# Mutating a nanobody against an N-acetyltransferase

The starting design is a 124-residue nanobody (VHH) that sits mainly against the strands of its target, an N-acetyltransferase, and touches it with all three CDR loops.

Target sequence, possibly one domain of the protein: MTIQYLEGKHRFYVPGLAGEPDVAEVTFQREGDNIGIIDHIYVNPNYRGQGIAEHLFELAVEKLKQEGRKIIPVCSYAKVQFERKTHLQHLLVKE

Starting design: EVQLVESGGGLVQPGGSLRLSCAASGFDFFYSFMSWVRQAPGKGLEWIGRILPLGSTKYNPSLKSLVTISRDNSKNTLYLQMNSLRAEDTATYYCAKVYGYREGLDELAQIDYWGQGTTVTVSS

Here is the predicted structure of the unmutated complex.
């Protein structure tokens, strides 16, 4: 089964079947010209274990990186991903 | 453990100004959205505004002319400046940590930690 990832203005998401809620999403904000904030990741529990949250995270990071933005991870999933993925830490806004 | 401790409340005359402070500990303050909320006696909670990690703000439109939210990330402190205070601004003011922000959702539903509040009384 192929998971379909769609892009919105402030998110990437996996749509549900017709008339049903979205299966998963990552949302982000832009602060000024140079900063992106990843603030929410959700995956429907019935779809866990398929790498959906990680792929959504990667899509958001790549989008913000392509815009030339450093990233503030606000949600706990995003914080953990930046801790684990040392190759992404150069994008991290540090306090 | 997350702690949010408000201070700076008290009695102020109508037309006066007041700055409230909120000392935050037990979490990564820089990586958090923060908010102020108030509750007048006998009324429900009223969202005042929220502030992003680098200082960008959004306010309740009905309160925008009254308030300014700011933060000092080096001191882990959130501030609320209130000016031209009126009797109807008498309330308990709460510092709040925001879980996550999603446009279109109820602003209060996105708060995961609350301070104990500080009381402001605007009276002659």
């Amino acid at each position: 089964m192929t998971i379909q990832y769609l892009e919105g203005k402030h998110r990437f998401y996996v749509p549900g079947l017709a008339g049903e809620p979205d299966v998963a999403e990552v949302t982000f904000q832009r602060e000024g010209d140079n900063i992106g904030i990843i603030d929410h990741i959700y995956v429907n529990p019935n779809y866990r274990g398929q790498g959906i949250a990680e792929h959504l995270f990667e899509l958001a990071v790549e989008k913000l990186k392509q815009e030339g933005r450093k990233i503030i991870p606000v949600c706990s999933y995003a914080k953990v991903q930046f801790e684990r993925k040392t190759h992404l830490q150069h994008l991290l806004v540090k306090e | 453990e997350v702690q949010l401790v408000e201070s700076g409340g008290g009695l102020v005359q109508p037309g006066g100004s007041l700055r409230l402070s909120c000392a935050a500990s037990g979490f990564d303050f820089f990586y958090s959205f923060m908010s102020w909320v108030r509750q007048a006696p006998g009324k429900g909670l009223e969202w005042i505004g929220r502030i992003l990690p680098l200082g960008s703000t959004k306010y309740n439109p009905s309160l925008k002319s009254l308030v300014t939210i700011s933060r000092d990330n080096s001191k882990n402190t959130l501030y609320l400046q209130m000016n031209s205070l009126r009797a109807e601004d008498t309330a308990t003011y709460y510092c709040a940590k925001v879980y996550g922000y999603r446009e279109g959702l109820d602003e209060l539903a996105q708060i995961d930690y609350w301070g104990q509040g500080t009381t402001v009384t605007v009276s002659s």

Numbering is sequential along each chain and follows no antibody scheme. In CDR1, binder F30 and Y31 lie around target I72, while binder F33 covers target Q29, I37, D39 and V74. In CDR2, binder L52, P53 and L54 meet a nonpolar patch of target I35, I37 and I72, and binder L54, G55 and S56 hydrogen-bond to target E31. In CDR3, binder Y101 rests on target Q29, and binder R102 forms a salt bridge with target E25.

All structures and effects on binding described here come from computational prediction, not from laboratory measurement. Each step mutates the binder that is best so far, called the current lead, and is compared with it.

Step 1. For binding to the target, S to G at position 56 with G to D at position 104 is predicted to be harmful. Glycine lacks the hydroxyl that binder S56 offers target E31, while binder G104 has no stable contact to lose. The variant cannot be placed reliably, so the missing hydrogen bond is only a possible cause.

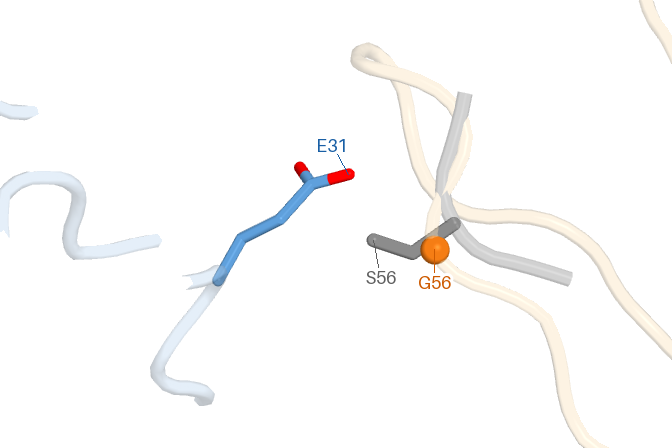
S to G at position 56 beside target E31, with the old side chain gray, the new one orange and the target's residues blue. Only one of the repeated predictions is pictured each time, with dashes for its possible hydrogen bonds; some don't hold up in repeat predictions, and the text doesn't count them.

Step 2. In the predictions, F to L at position 30 appears to compromise binding. Binder F30 lies against target I72, V93 and E95. The leucine variant has no dependable pose, but a plausible reading is that a smaller side chain cannot span this surface as the ring does.

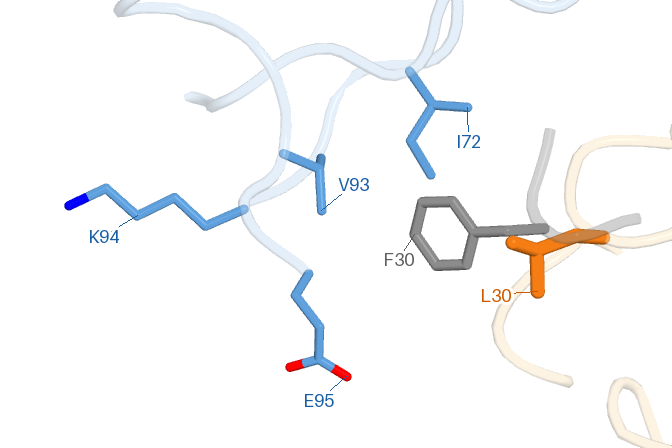
F to L at position 30, with target I72, V93, K94 and E95.

Step 3. In our computational screen, F to M at position 30 with Y to I at position 31 is predicted to weaken binding. Both rings go, including binder Y31, which contacts target I72, P73 and K79 and hydrogen-bonds to the backbone of target V93. The new contacts are uncertain, though nonpolar character alone seems insufficient for this pair.

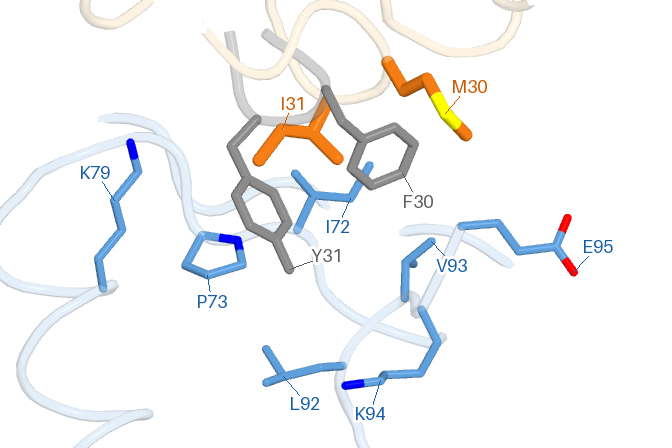
F to M at position 30 and Y to I at position 31, near target I72, P73, K79, V93 and E95.

Step 4. With S to Y at position 56 and V to I at position 98, the binder is expected to bind the target worse. A large ring replaces the small serine at target E31, while binder V98 makes no lasting target contact. No clear pose emerges, and the two effects cannot be separated.

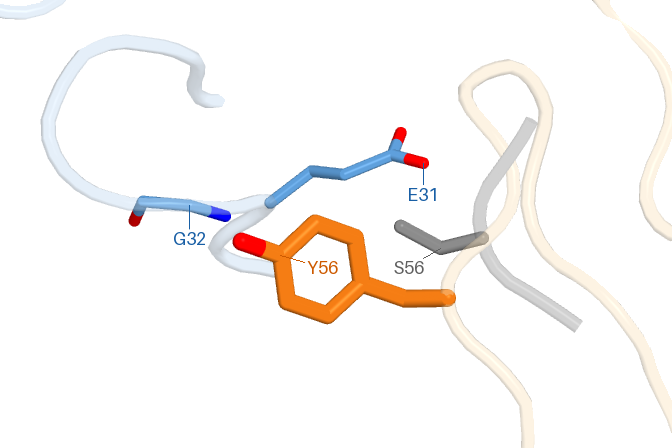
S to Y at position 56, with target E31 and G32.

Step 5. For binding to the target, S to Y at position 56 with E to D at position 103 is computed to be harmful. Binder E103 only grazes target H10, and the variant's placement is uncertain. Sharing the tyrosine with step 4 casts suspicion on position 56, although neither step isolates it.

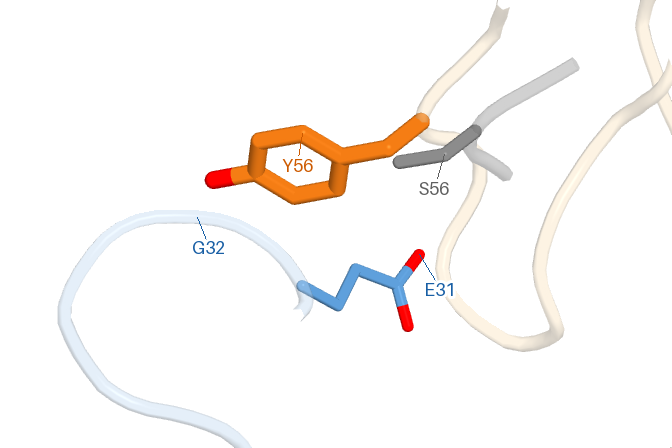
S to Y at position 56, next to target E31 and G32.

Step 6. As modelled, Y to D at position 31 with G to K at position 100 appears to compromise binding. Aspartate puts a short, charged group where the ring covered target I72 and P73. Binder G100 brushes target D39, so lysine might in principle pair with that acid, but there is no reliable pose to show it.

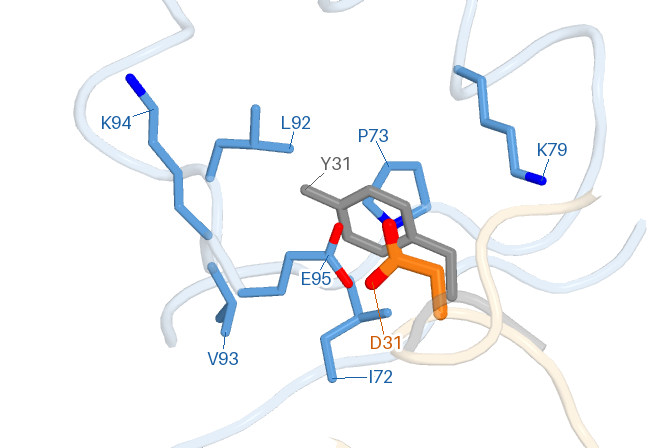
Y to D at position 31, laid onto the earlier design's pose near target I72, P73, K79 and V93.

Step 7. In our screen, F to L at position 33 with L to A at position 52 is predicted to strengthen binding. Binder L33 keeps only target V74 from the ring's former partners, and binder A52 hardly reaches target E31 and I37. Binder R50 gains a hydrogen bond to target Q29, but binder F30 leaves target I72 and binder L54 leaves target E31. These changes are mostly losses and do not readily explain the gain. The variant becomes the current lead.

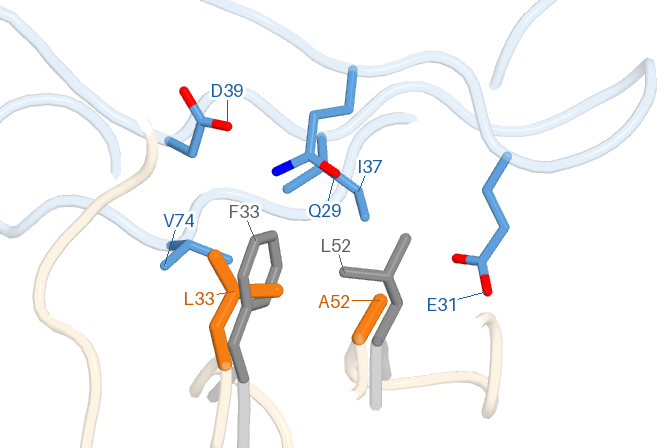
F to L at position 33 and L to A at position 52, with target Q29, E31, I37, D39 and V74.

Step 8. With L to N at position 54, the binder is expected to bind the target much worse. In the current lead, binder L54 nestles against target I35 and I72. Asparagine is similar in size but polar, and probably suits these isoleucines poorly, though its own contacts cannot be established.

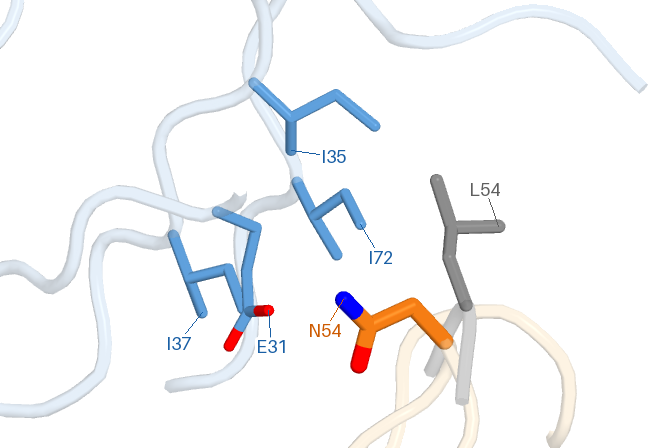
L to N at position 54, with target E31, I35, I37 and I72.

Step 9. For binding to the target, Y to H at position 31 with Y to N at position 101 is predicted to be very harmful. Binder Y31 covers target I72 and P73 and bonds to the target V93 backbone. Binder Y101 leans on target Q29, its backbone bonding to target T27. Both replacements offer less packing surface, which may be why no settled pose is found.

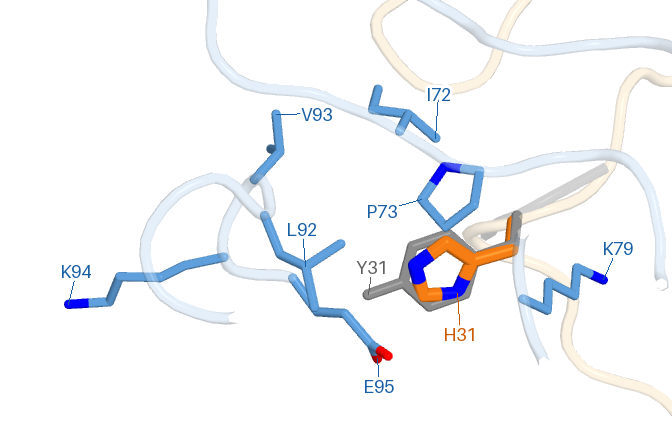
Y to H at position 31, near target I72, P73, K79 and V93.

Step 10. In the predictions, G to D at position 104 appears to compromise binding. Binder G104 has no persistent target contact and the variant cannot be positioned with confidence, so contacts give no explanation. The step 7 design remains the current lead.

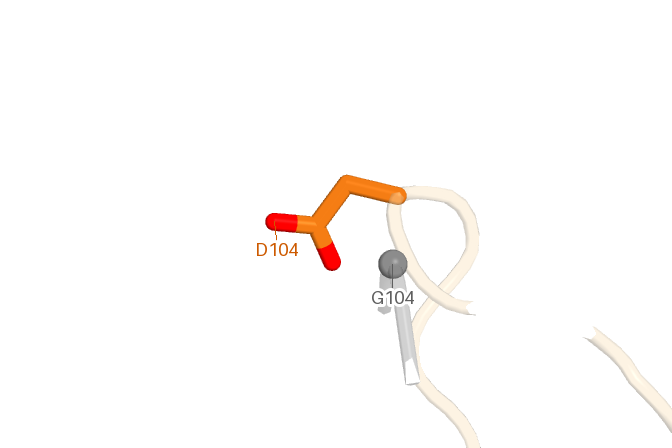
G to D at position 104, with no target residue close enough to be drawn.

Step 11. In our screen, A to L at position 52 with V to L at position 98 is predicted to strengthen binding greatly. The restored binder L52 reaches target Q29, E31 and I37, while position 98 still has no steady partner on the target. Binder F30 regains target I72, binder L33 meets target D39, and the hydrogen bond from binder Y31 moves from the backbone of target V93 to that of E95. Binder R50 and Y101 lose their bonds to target Q29 and T27, respectively. Refilling the space at position 52 is a plausible cause, but L98 could contribute indirectly. Both mutations enter the current lead.

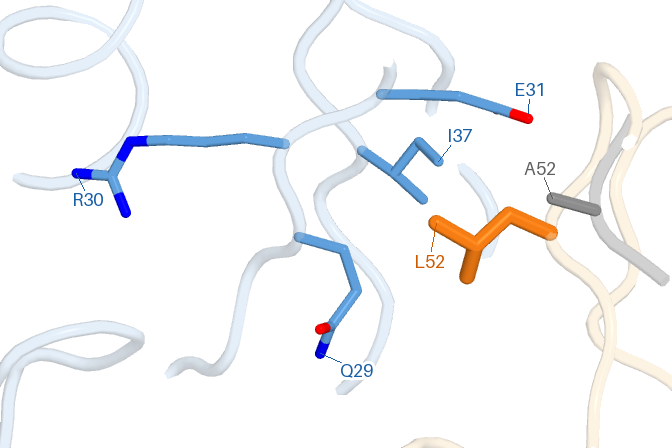
A to L at position 52, with target Q29, R30, E31 and I37.

Step 12. With L to H at position 54 and R to K at position 102, the binder is expected to bind the target much worse. Histidine brings a polar ring to the position facing target I35 and I72. Binder R102 forms salt bridges with target D22 and E25 and lies against target T27 and the like-charged R11. Lysine keeps the charge but lacks arginine's flat, branched tip. Without a trustworthy pose, either mutation could be responsible.

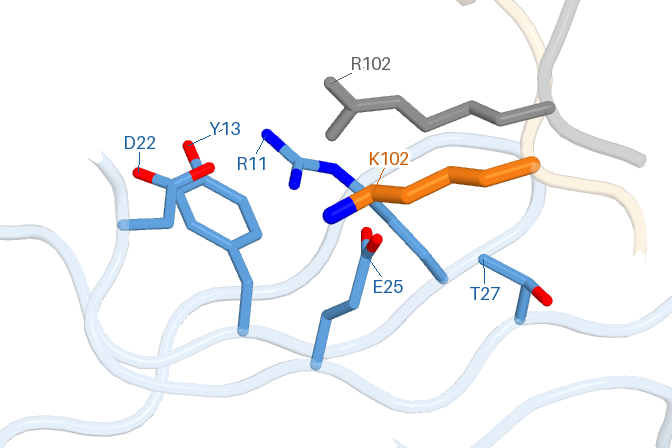
R to K at position 102, laid onto the earlier design's pose with target R11, Y13, D22, E25 and T27.

Step 13. For binding to the target, S to V at position 32 with L to F at position 54 is computed to be very harmful. Binder F54 keeps target E31 and I72 but trades I35 for V93, and binder V32 loses serine's faint touch on target V74. Binder R102 adds packing on target E25, yet binder Y31 loses target K79 and its bond to E95, and binder L33 leaves target D39. The added bulk may unseat CDR1.

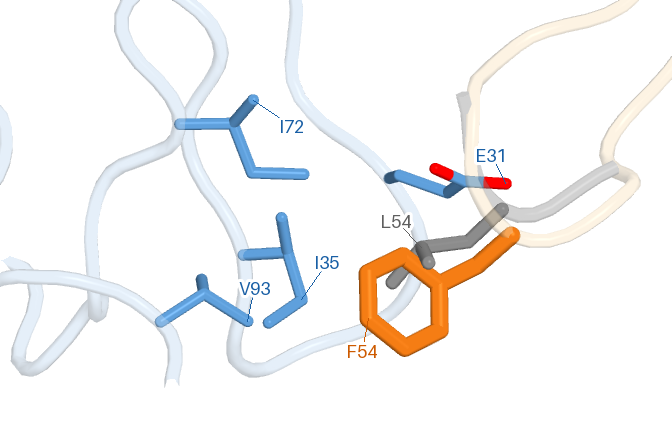
L to F at position 54, with target E31, I35, I72 and V93.

Step 14. As modelled, G to D at position 104 appears to boost binding, and it joins the current lead. Neither residue holds a steady target contact, and binder R102 loses its salt bridge to target D22, so contacts do not account for the gain. The same mutation was unfavorable in step 10, which suggests that its effect depends on the residues at binder positions 52 and 98.

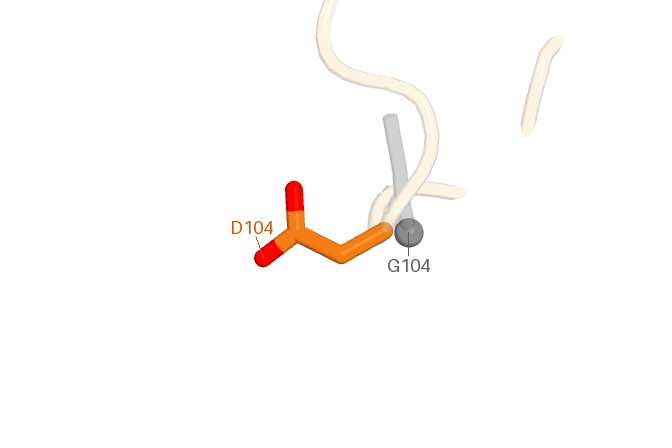
G to D at position 104, with no target residue near enough to show.

Step 15. In our screen, L to H at position 52 is predicted to weaken binding sharply. Binder L52 fits against target Q29, E31 and I37. The histidine variant finds no convincing pose, perhaps because a rigid, polar ring cannot match leucine's fit on target I37.

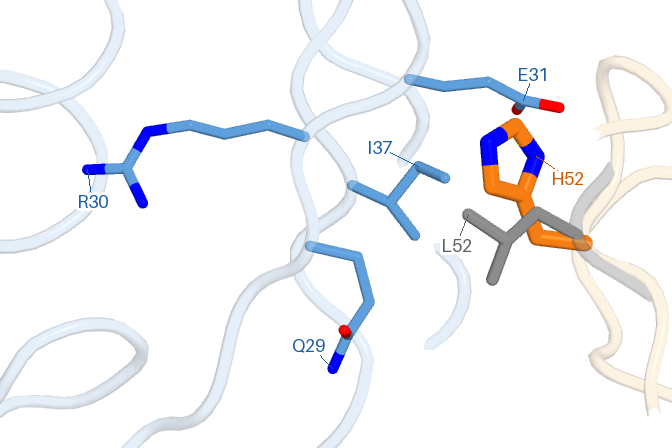
L to H at position 52, laid onto the earlier design's pose with target Q29, R30, E31 and I37.

Step 16. With Y to F at position 31 and S to T at position 32, the binder is expected to bind the target much worse. Binder F31 keeps target I72 but loses P73, K79 and the bond to the E95 backbone. Binder T32 has no steady contact, binder F30 leaves target I72, and binder R102 shifts its packing from target R11 to E25. The tyrosine hydroxyl may anchor CDR1, although threonine could share the blame.

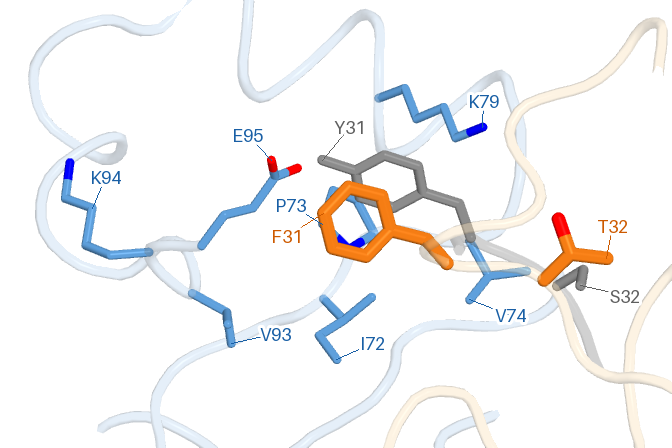
Y to F at position 31 and S to T at position 32, near target I72, P73, V74, K79 and E95.

Step 17. For binding to the target, Y to R at position 31 with L to Y at position 52 is predicted to be very harmful. Binder R31 still covers target I72 and P73, and bonds to target K79 and V93 instead of E95. Binder Y52 leaves target E31 and, like binder Y101, gains a hydrogen bond to target D39. However, binder D28 loses its salt bridge to target K79 and nears the like-charged target E95, while binder L54 loses its bond to target E31. These costs seem to outweigh the new bonds.

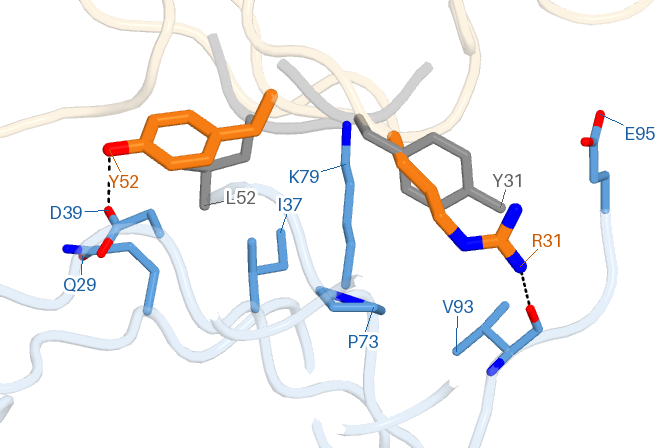
Y to R at position 31 and L to Y at position 52, near target Q29, I37, D39, K79, V93 and E95.

Step 18. In the predictions, S to Y at position 56 appears to compromise binding. Binder Y56 keeps the backbone hydrogen bond to target E31 and adds packing on target G32, but the side-chain bond to E31 disappears, and binder F30 loses target V93. Serine's short reach to the glutamate seems worth more than extra surface, consistent with steps 1, 4 and 5.

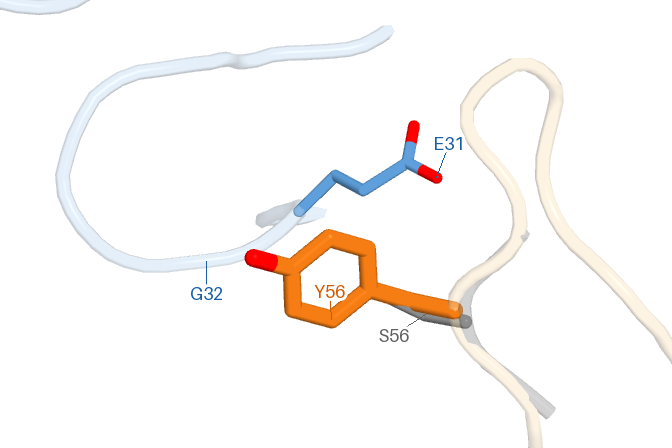
S to Y at position 56, alongside target E31 and G32.

Step 19. In our screen, L to V at position 54 with S to Y at position 56 is predicted to weaken binding severely. No reliable pose results. The drop exceeds that for tyrosine alone, suggesting that valine, though nonpolar, is too short to replace leucine across target I35 and I72.

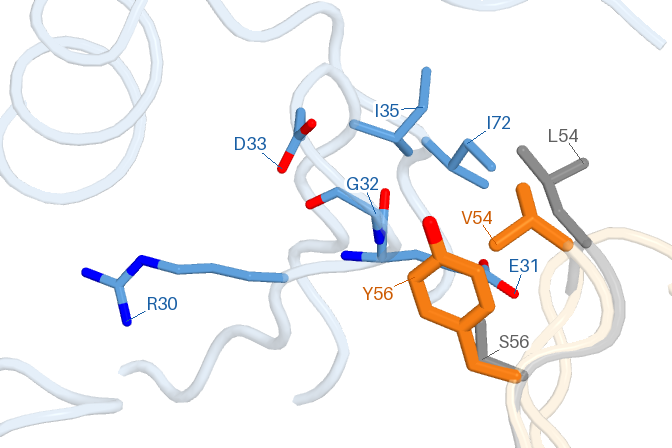
L to V at position 54 and S to Y at position 56, laid onto the earlier design's pose near target E31, G32, I35 and I72.

The best design overall is the one from step 14, predicted to bind far better than the start, with a confidently modelled interface. It carries F to L at position 33, V to L at position 98 and G to D at position 104.

Final design: EVQLVESGGGLVQPGGSLRLSCAASGFDFFYSLMSWVRQAPGKGLEWIGRILPLGSTKYNPSLKSLVTISRDNSKNTLYLQMNSLRAEDTATYYCAKLYGYREDLDELAQIDYWGQGTTVTVSS

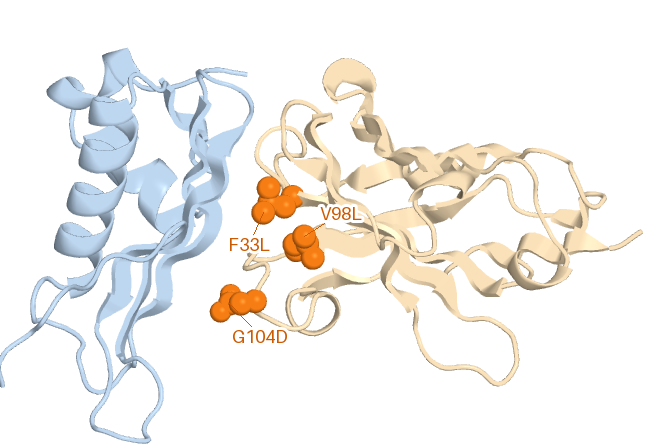
The whole final complex, with the target pale blue, the binder pale orange and the side chains that differ from the start as orange spheres.

Against this target, the predictions favor aromatic residues at binder positions 30 and 31: phenylalanine over target I72, V93 and E95, and tyrosine that covers target I72, P73 and K79 while bonding to the target backbone. In CDR2 they favor leucines at 52 and 54 on the target's isoleucine patch, and serine at 56, whose hydroxyl joins the loop's backbone in holding target E31.

Around this core, binder D28 and R102 pair with target K79 and E25, and binder Y99 and Y101 rest on target H40 and Q29, though none of these is tested alone. Leucines at binder positions 33 and 98 are favored only as parts of paired mutations, and aspartate at 104 only once L52 and L98 are present.

The predictions disfavor variants with polar rings at 52, polar, shorter or bulkier residues at 54, tyrosine at 56, or replacements for the rings at 30 and 31. Even conservative swaps at these binder positions deserve caution, and new contacts do not by themselves mean better predicted binding.